Tuning a nanobody against a winged helix-turn-helix protein

The target was a winged helix-turn-helix domain-containing protein from Natroniella, possibly just one domain of it.

Target sequence: MKLNYKIWLENEQGERVMGKGLLALLSFIDQTGSINKAAKELEMSYRAAWGKLNKAEEELGYDLIERRSGGRGGGGSRLTEKGNNLLDKFNKFSKKVDQELNIMFLDFFDR

Starting nanobody, numbered sequentially along the chain: QVQLVESGGGSVQAGGSLRLSCAASGTTLSIDSMGWFRQAPGKEREGVAALLSLFGITYYADSVKGRFTVSLDNAKNTVYLQMNSLKPEDTALYYCAAYESLRLPIRRASEAAYWGQGTQVTVSA

Folding the sequences together gives this model.
Amino acid sequence: MKLNYKIWLENEQGERVMGKGLLALLSFIDQTGSINKAAKELEMSYRAAWGKLNKAEEELGYDLIERRSGGRGGGGSRLTEKGNNLLDKFNKFSKKVDQELNIMFLDFFDR
Amino acid sequence: QVQLVESGGGSVQAGGSLRLSCAASGTTLSIDSMGWFRQAPGKEREGVAALLSLFGITYYADSVKGRFTVSLDNAKNTVYLQMNSLKPEDTALYYCAAYESLRLPIRRASEAAYWGQGTQVTVSA
Repeated sequence: MKLNYKIWLENEQGERVMGKGLLALLSFIDQTGSINKAAKELEMSYRAAWGKLNKAEEELGYDLIERRSGGRGGGGSRLTEKGNNLLDKFNKFSKKVDQELNIMFLDFFDR
Repeated sequence: QVQLVESGGGSVQAGGSLRLSCAASGTTLSIDSMGWFRQAPGKEREGVAALLSLFGITYYADSVKGRFTVSLDNAKNTVYLQMNSLKPEDTALYYCAAYESLRLPIRRASEAAYWGQGTQVTVSA
């Protein structure tokens, strides 16, 4: 028997603002420096990637991506300071949750 | 104190397959991202594949996409690189790297917290 679960964050109106999908998108933007390349890695269109980013930024009330001229293909994109902070905090939080949930799981089901 | 030990390299003919292993050992392996790199003679080291382990997020270089697969066995603290449809251009010394950062690790080799010693892969025509 093994534990499986999902985790995401919502604003006070109950709208999703952070989860695995946005995490992956931000992670690939950080890796590649390009929203277009990140979208390709996730098998989504450039428009869909921007839609996801814009929706998240609207719900959070701050920008996640710096708006700068990068030329065709989205080159030169990078996370804002707040975008980097959100990515780091969600990763660290998720790791801690995973560790504690597995401890609780074993305590309840492997006794 | 973490040590990474690669294994599984060798010689194979074009079209063949190899599976590389990167076994991690130490008092604690809180390794959140893992990468495979390679370096052919006279060429720069390049990132081949990466894994952000908690979320199962993977990345592959365009030259290997569709042919190579990275995976993790948490019970054995071992990362694998399955290499199929090998080409002579894949001939290189293959290294694994581990990062304490919770970011995908291919940006710079200098950010690696730990490196393995490398395992040679040779693909003959």

All the structures and binding outcomes here came from computation, and none was measured in a lab.

The first variant was L104→T, in the nanobody's CDR3 loop, where the leucine lay against the target's S27, F28 and Q31. It was predicted to impair binding severely. The variant could not be placed reliably on the target, so there were no new contacts to read. Threonine is shorter and more polar than leucine, and probably made a poor cover for the ring of F28.

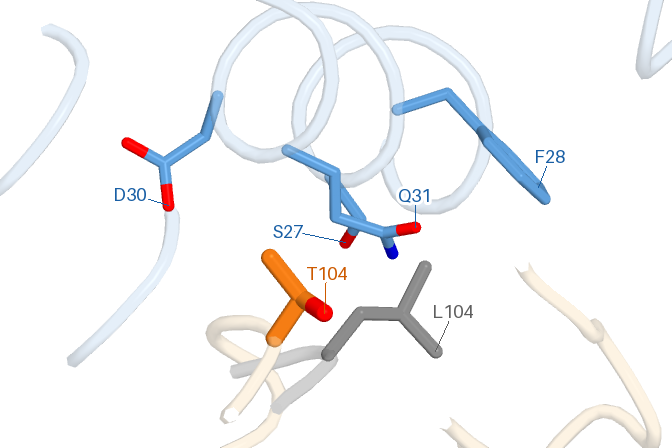
L104→T beside target residues S27, F28, D30 and Q31, with the old side chain in gray, the new one in orange and the target's residues in blue. In every panel, a dashed line is a polar contact in that particular model; the text follows the consensus of the predictions, so the two can differ.

R103→Y/I106→S changed two more CDR3 residues. R103 formed salt bridges with the target's D30 and D88, hydrogen-bonded to N84 and rested on L87, while I106 touched the target's Q31 and hydrogen-bonded to it through the backbone. Predicted binding fell sharply, and no trustworthy pose emerged. Losing a positive charge between two acidic residues was a plausible cause, but the effects of the two mutations could not be separated.

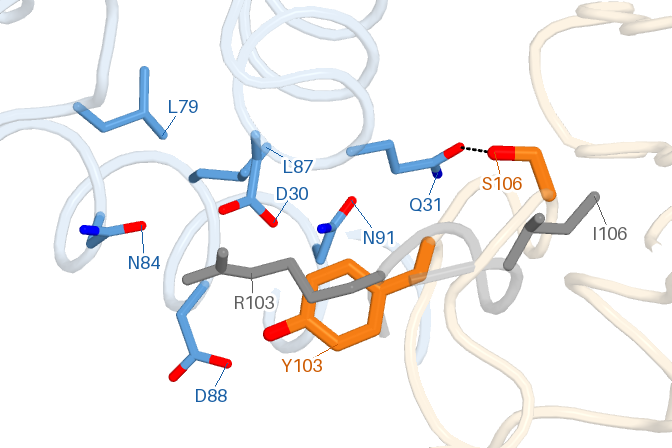
R103→Y/I106→S with target residues D30, Q31, N84, L87 and D88.

In CDR2, F55→A removed a ring that sat against the target's L23, F90 and S94, from a residue whose backbone hydrogen-bonded to K20. Binding was predicted to stay about the same, and the starting design remained the best design so far. Alanine kept only the contact with L23, and the nanobody's I106 lost its hydrogen bond to Q31. The contacts did not explain why these losses cost so little.

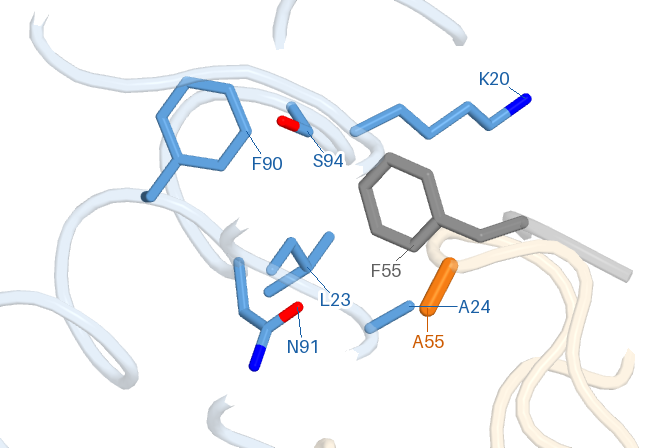
F55→A with target residues K20, L23, F90 and S94.

R103→H replaced only the arginine that bridged the target's D30 and D88. This was predicted to impair binding, and it left the pose uncertain. Histidine is shorter and mostly uncharged at neutral pH, so it probably could not engage both carboxylates as the long, positive arginine had.

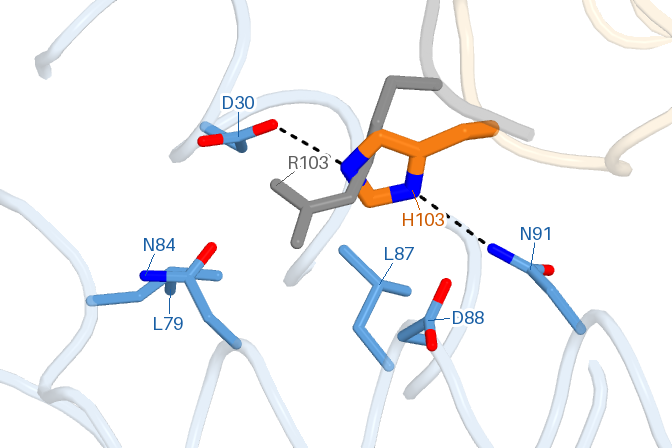
R103→H with target residues D30, N84, L87 and D88.

L52→A shortened a CDR2 leucine that only grazed the target's S27. The prediction was for impaired binding, again without a dependable pose. So faint a contact hardly accounted for that, and the leucine may have been supporting the shape of the nanobody's own loops.

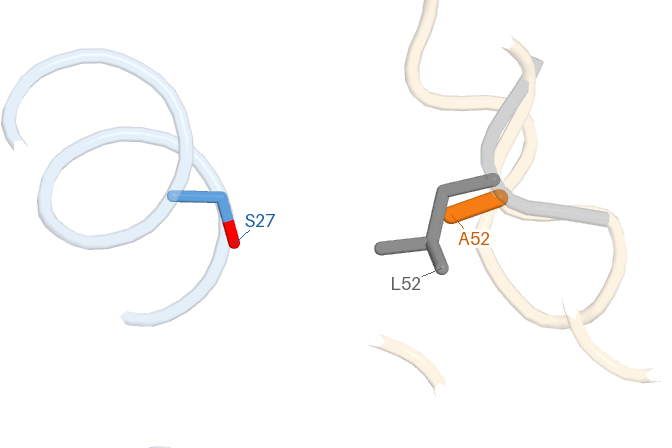
L52→A beside the target's S27.

R107→K exchanged one positive side chain for another in CDR3. The arginine made a salt bridge with the target's D30, hydrogen-bonded to that residue's backbone and leaned on Q31. Predicted binding was essentially unchanged, and the mutation was not kept. Lysine gave up the salt bridge but still touched Q31 and hydrogen-bonded to the backbones of both D30 and Q31, which may have compensated.

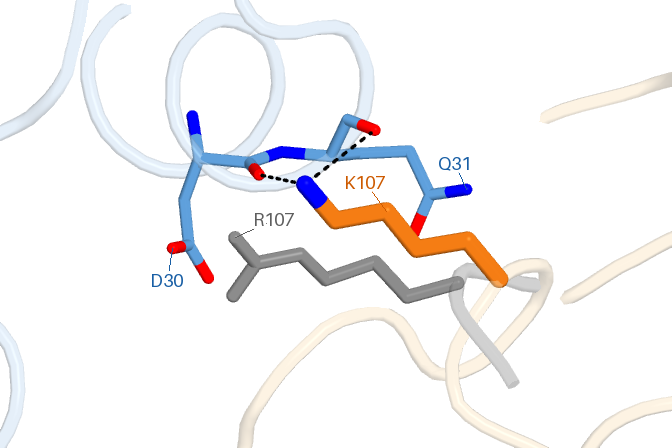
R107→K with target residues D30 and Q31.

L102→Y put an aromatic ring where a CDR3 leucine met the target's N91 and K92, with a backbone hydrogen bond to N91. It made no real difference to predicted binding, so leucine stayed. Tyrosine preserved those contacts and also reached K95. The position seemed to have room to spare, and a bond made through the backbone need not depend on the side chain.

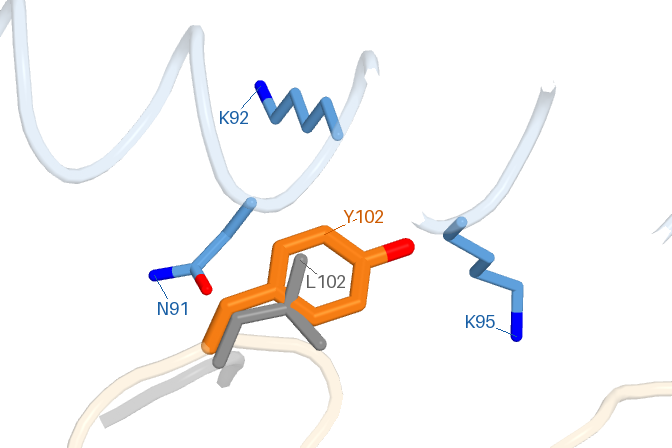
L102→Y with target residues N91, K92 and K95.

L54→F/I57→R altered two hydrophobic CDR2 residues. L54 lay along the target's S94, K95 and D98, and I57 covered A24 and F28. Together the mutations were predicted to impair binding greatly, and the nanobody had no credible position on the target. Arginine may have been ill suited to the nonpolar patch at A24 and F28, or phenylalanine may have crowded its neighbors. This variant could not distinguish the two.

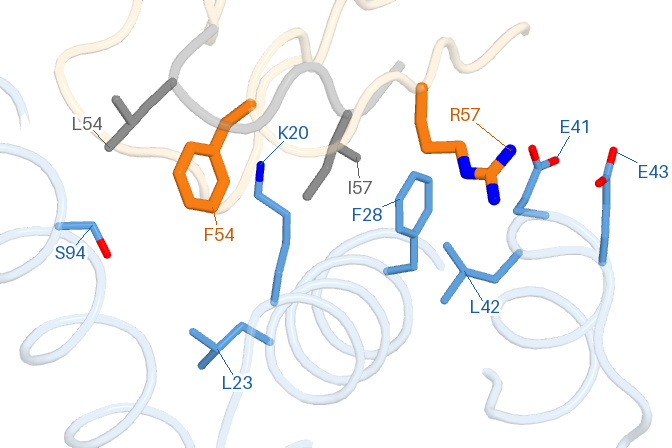
L54→F/I57→R with target residues including K20, L23, F28 and S94.

Y59→S took away a CDR2 ring that touched the target's F28 and E41. The predicted effect on binding was negligible, and the starting design was retained. Serine still met F28 and made a hydrogen bond to Q31, while the nanobody's I106 lost its own bond to Q31. The gains and losses may have roughly cancelled.

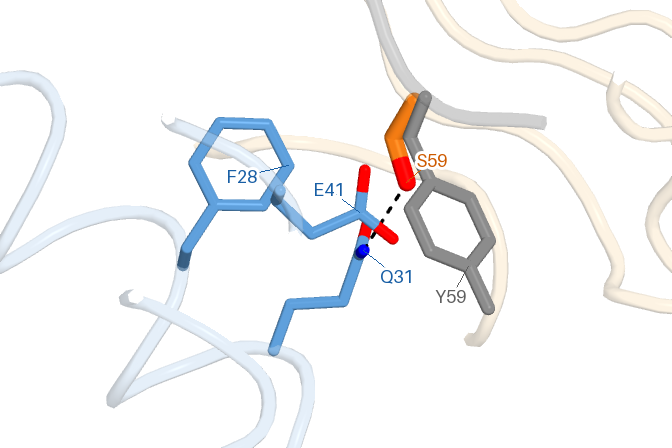
Y59→S with target residues F28, Q31 and E41.

L54→Y/F55→L moved the aromatic ring one place along CDR2. L54 had contacted the target's S94, K95 and D98, and F55 had contacted L23, F90 and S94 while its backbone bonded to K20. Binding was predicted to hold steady, and neither mutation was carried forward. Y54 lay against N91 and S94 and hydrogen-bonded to N91, while L55 kept L23 and the bond to K20. The smaller residue at 55 may have left space for the tyrosine.

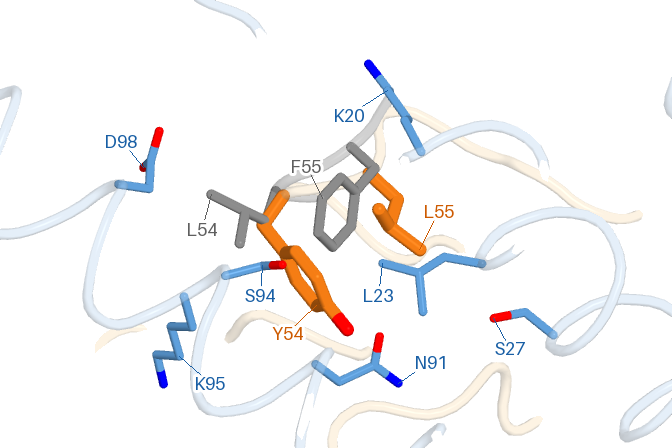
L54→Y/F55→L with target residues K20, L23, N91, S94, K95 and D98.

I31→T changed a CDR1 residue that had no consistent contact with the target. It was predicted to improve binding, and this variant became the best design so far. Threonine settled against the target's K95, although the nanobody's I106 lost its hydrogen bond to Q31. A smaller, polar side chain probably suited the charged surface around K95 and D98 better than isoleucine did.

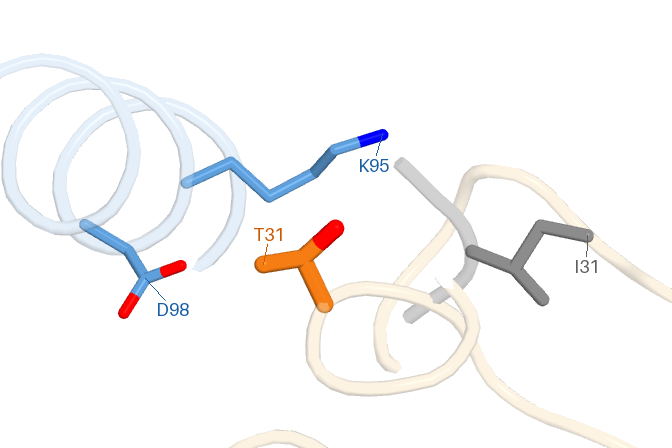
I31→T near target residues K95 and D98, with the old binder laid onto the new pose.

On that background, P105→G replaced a CDR3 proline that also lacked any lasting target contact. Predicted binding improved, and the glycine was carried forward with T31. G105 only brushed the target's Q31, but I106 regained its backbone hydrogen bond to that residue as L104 lost touch with it. Proline restricts the backbone and glycine frees it, so the benefit probably came from letting the loop resettle.

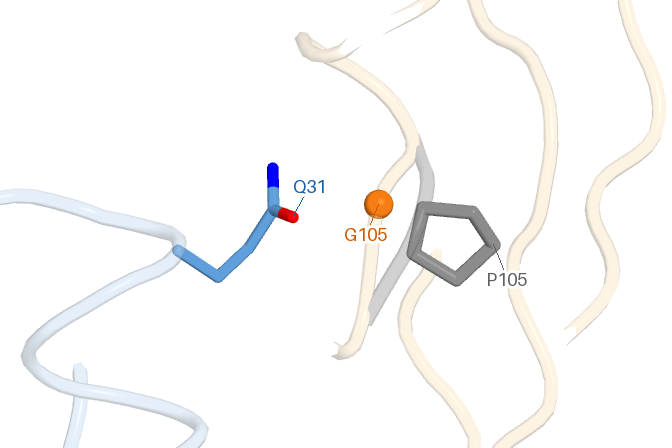
P105→G beside the target's Q31.

Y99→Q altered another CDR3 residue with no regular hold on the target. A large impairment of binding was predicted. Glutamine made no stable contact either, but the interface shifted around it. The nanobody's L102 lost its backbone bond to N91, and Y59 came away from the target's T32 and E41. Meanwhile the nanobody's E100 gained a backbone bond to K95, and R107 picked up contacts with D30 and Q31. These scattered changes suggested that the tyrosine had been bracing the loop from within.

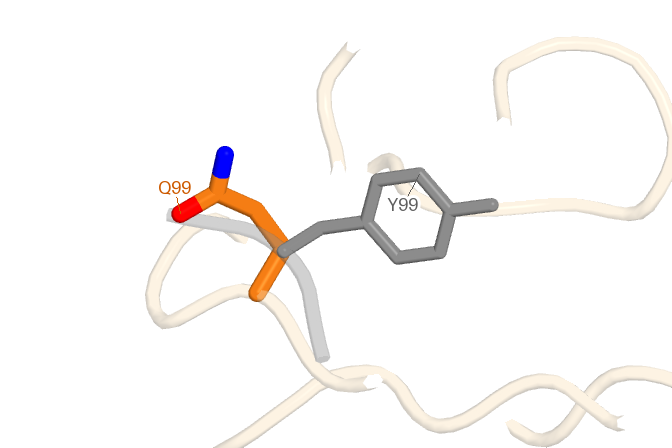
Y99→Q, with no target residue close enough to be drawn.

F55→W/Y59→S enlarged one CDR2 side chain and shrank another. In the best design so far, F55 touched the target's K20, L23, F90 and S94 and bonded to K20 through its backbone, while Y59 touched F28, Q31, T32 and E41. The pair was predicted to improve binding, and both mutations were kept. Tryptophan retained all the phenylalanine's contacts, reached the target's I7 and added a hydrogen bond to N91. Serine stayed against F28 and hydrogen-bonded to Q31. A larger ring with a hydrogen-bond donor plausibly filled its site better, but W55 was never tested alone and S59 had been neutral only on an earlier background, so the credit belonged to the pair.

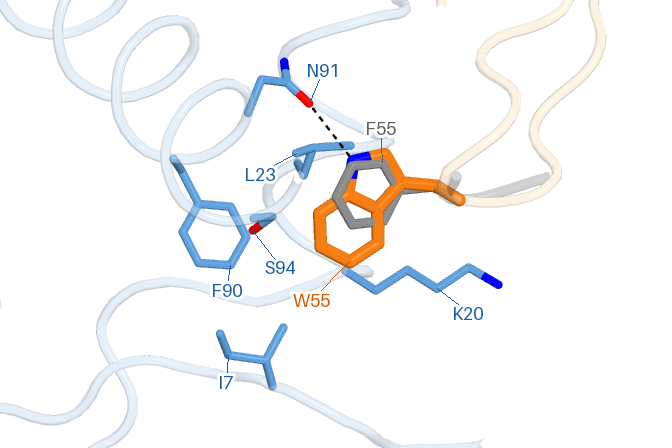
F55→W with target residues I7, K20, L23, F90, N91 and S94.

L54→V shortened the leucine next to W55, which now rested on the target's S94 and D98. This was predicted to impair binding substantially. Valine kept S94 but no longer reached D98. Its branch close to the backbone may also have strained the loop, since one lost contact seemed too little to explain the drop.

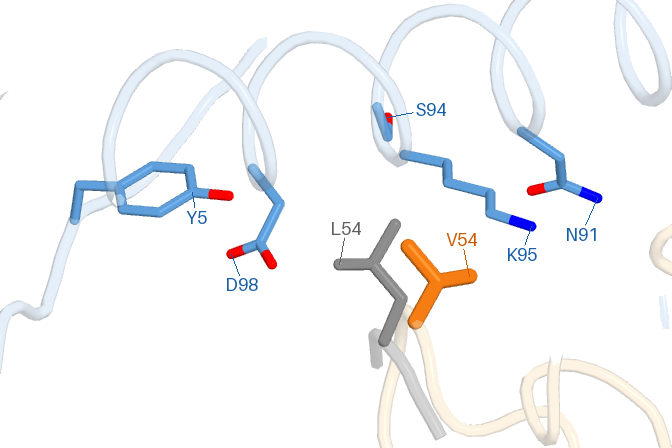
L54→V with target residues including S94, K95 and D98.

L54→Y placed a larger side chain at the same spot against the target's S94 and D98. Predicted binding was much weaker, even though tyrosine kept both contacts and added a hydrogen bond to the target's Y5. The contacts alone did not explain this. Y54 had been tolerated in the earlier variant with L55, so one possibility was that it competed for space with the bulky W55.

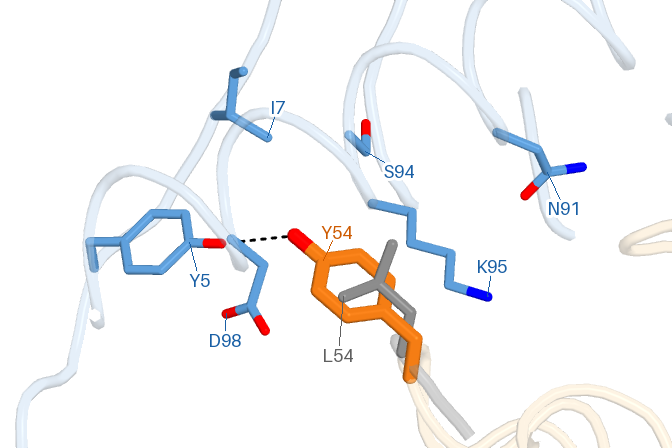
L54→Y with target residues including Y5, S94 and D98.

The best design overall carried I31→T/F55→W/Y59→S/P105→G. It was predicted to bind far better than the starting nanobody, and its interface was modelled with confidence.

Final sequence: QVQLVESGGGSVQAGGSLRLSCAASGTTLSTDSMGWFRQAPGKEREGVAALLSLWGITSYADSVKGRFTVSLDNAKNTVYLQMNSLKPEDTALYYCAAYESLRLGIRRASEAAYWGQGTQVTVSA

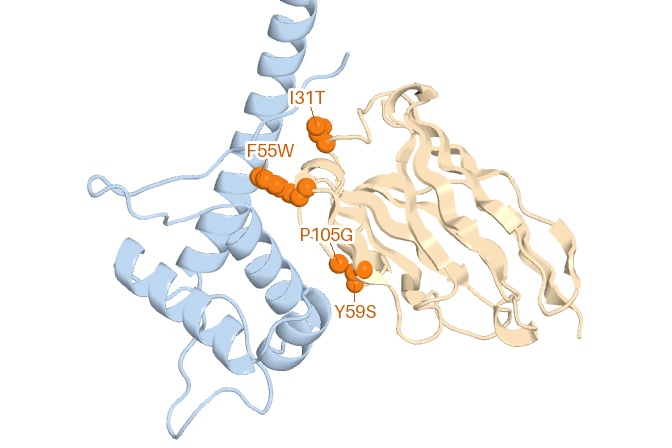
The final complex, with the target in pale blue, the nanobody in pale orange and the side chains that differ from the start as orange spheres.

Taken together, the predictions favored a binder that covered the target's nonpolar helical patches and matched the charges around them. In CDR3, that meant arginine at 103 between the target's D30 and D88, leucine at 104 on F28, and glycine at 105, with backbone hydrogen bonds from 102 to N91 and from 106 to Q31. In CDR2, it meant leucine at 54 against S94 and D98, isoleucine at 57 over A24 and F28, and the pairing of tryptophan at 55, beside I7, L23 and F90, with a small polar serine at 59. Threonine at 31 suited the surface at the target's K95 and D98, while the nanobody's D32 and K65 supplied salt bridges to K95 and E41.

The predictions tolerated tyrosine at the nanobody's position 102 and lysine at 107. They disfavored giving up the arginine at 103, putting a short polar residue at 104, and using valine or tyrosine at 54 alongside W55. They also argued against trimming L52 or replacing Y99 with glutamine, though both residues had little or no contact with the target.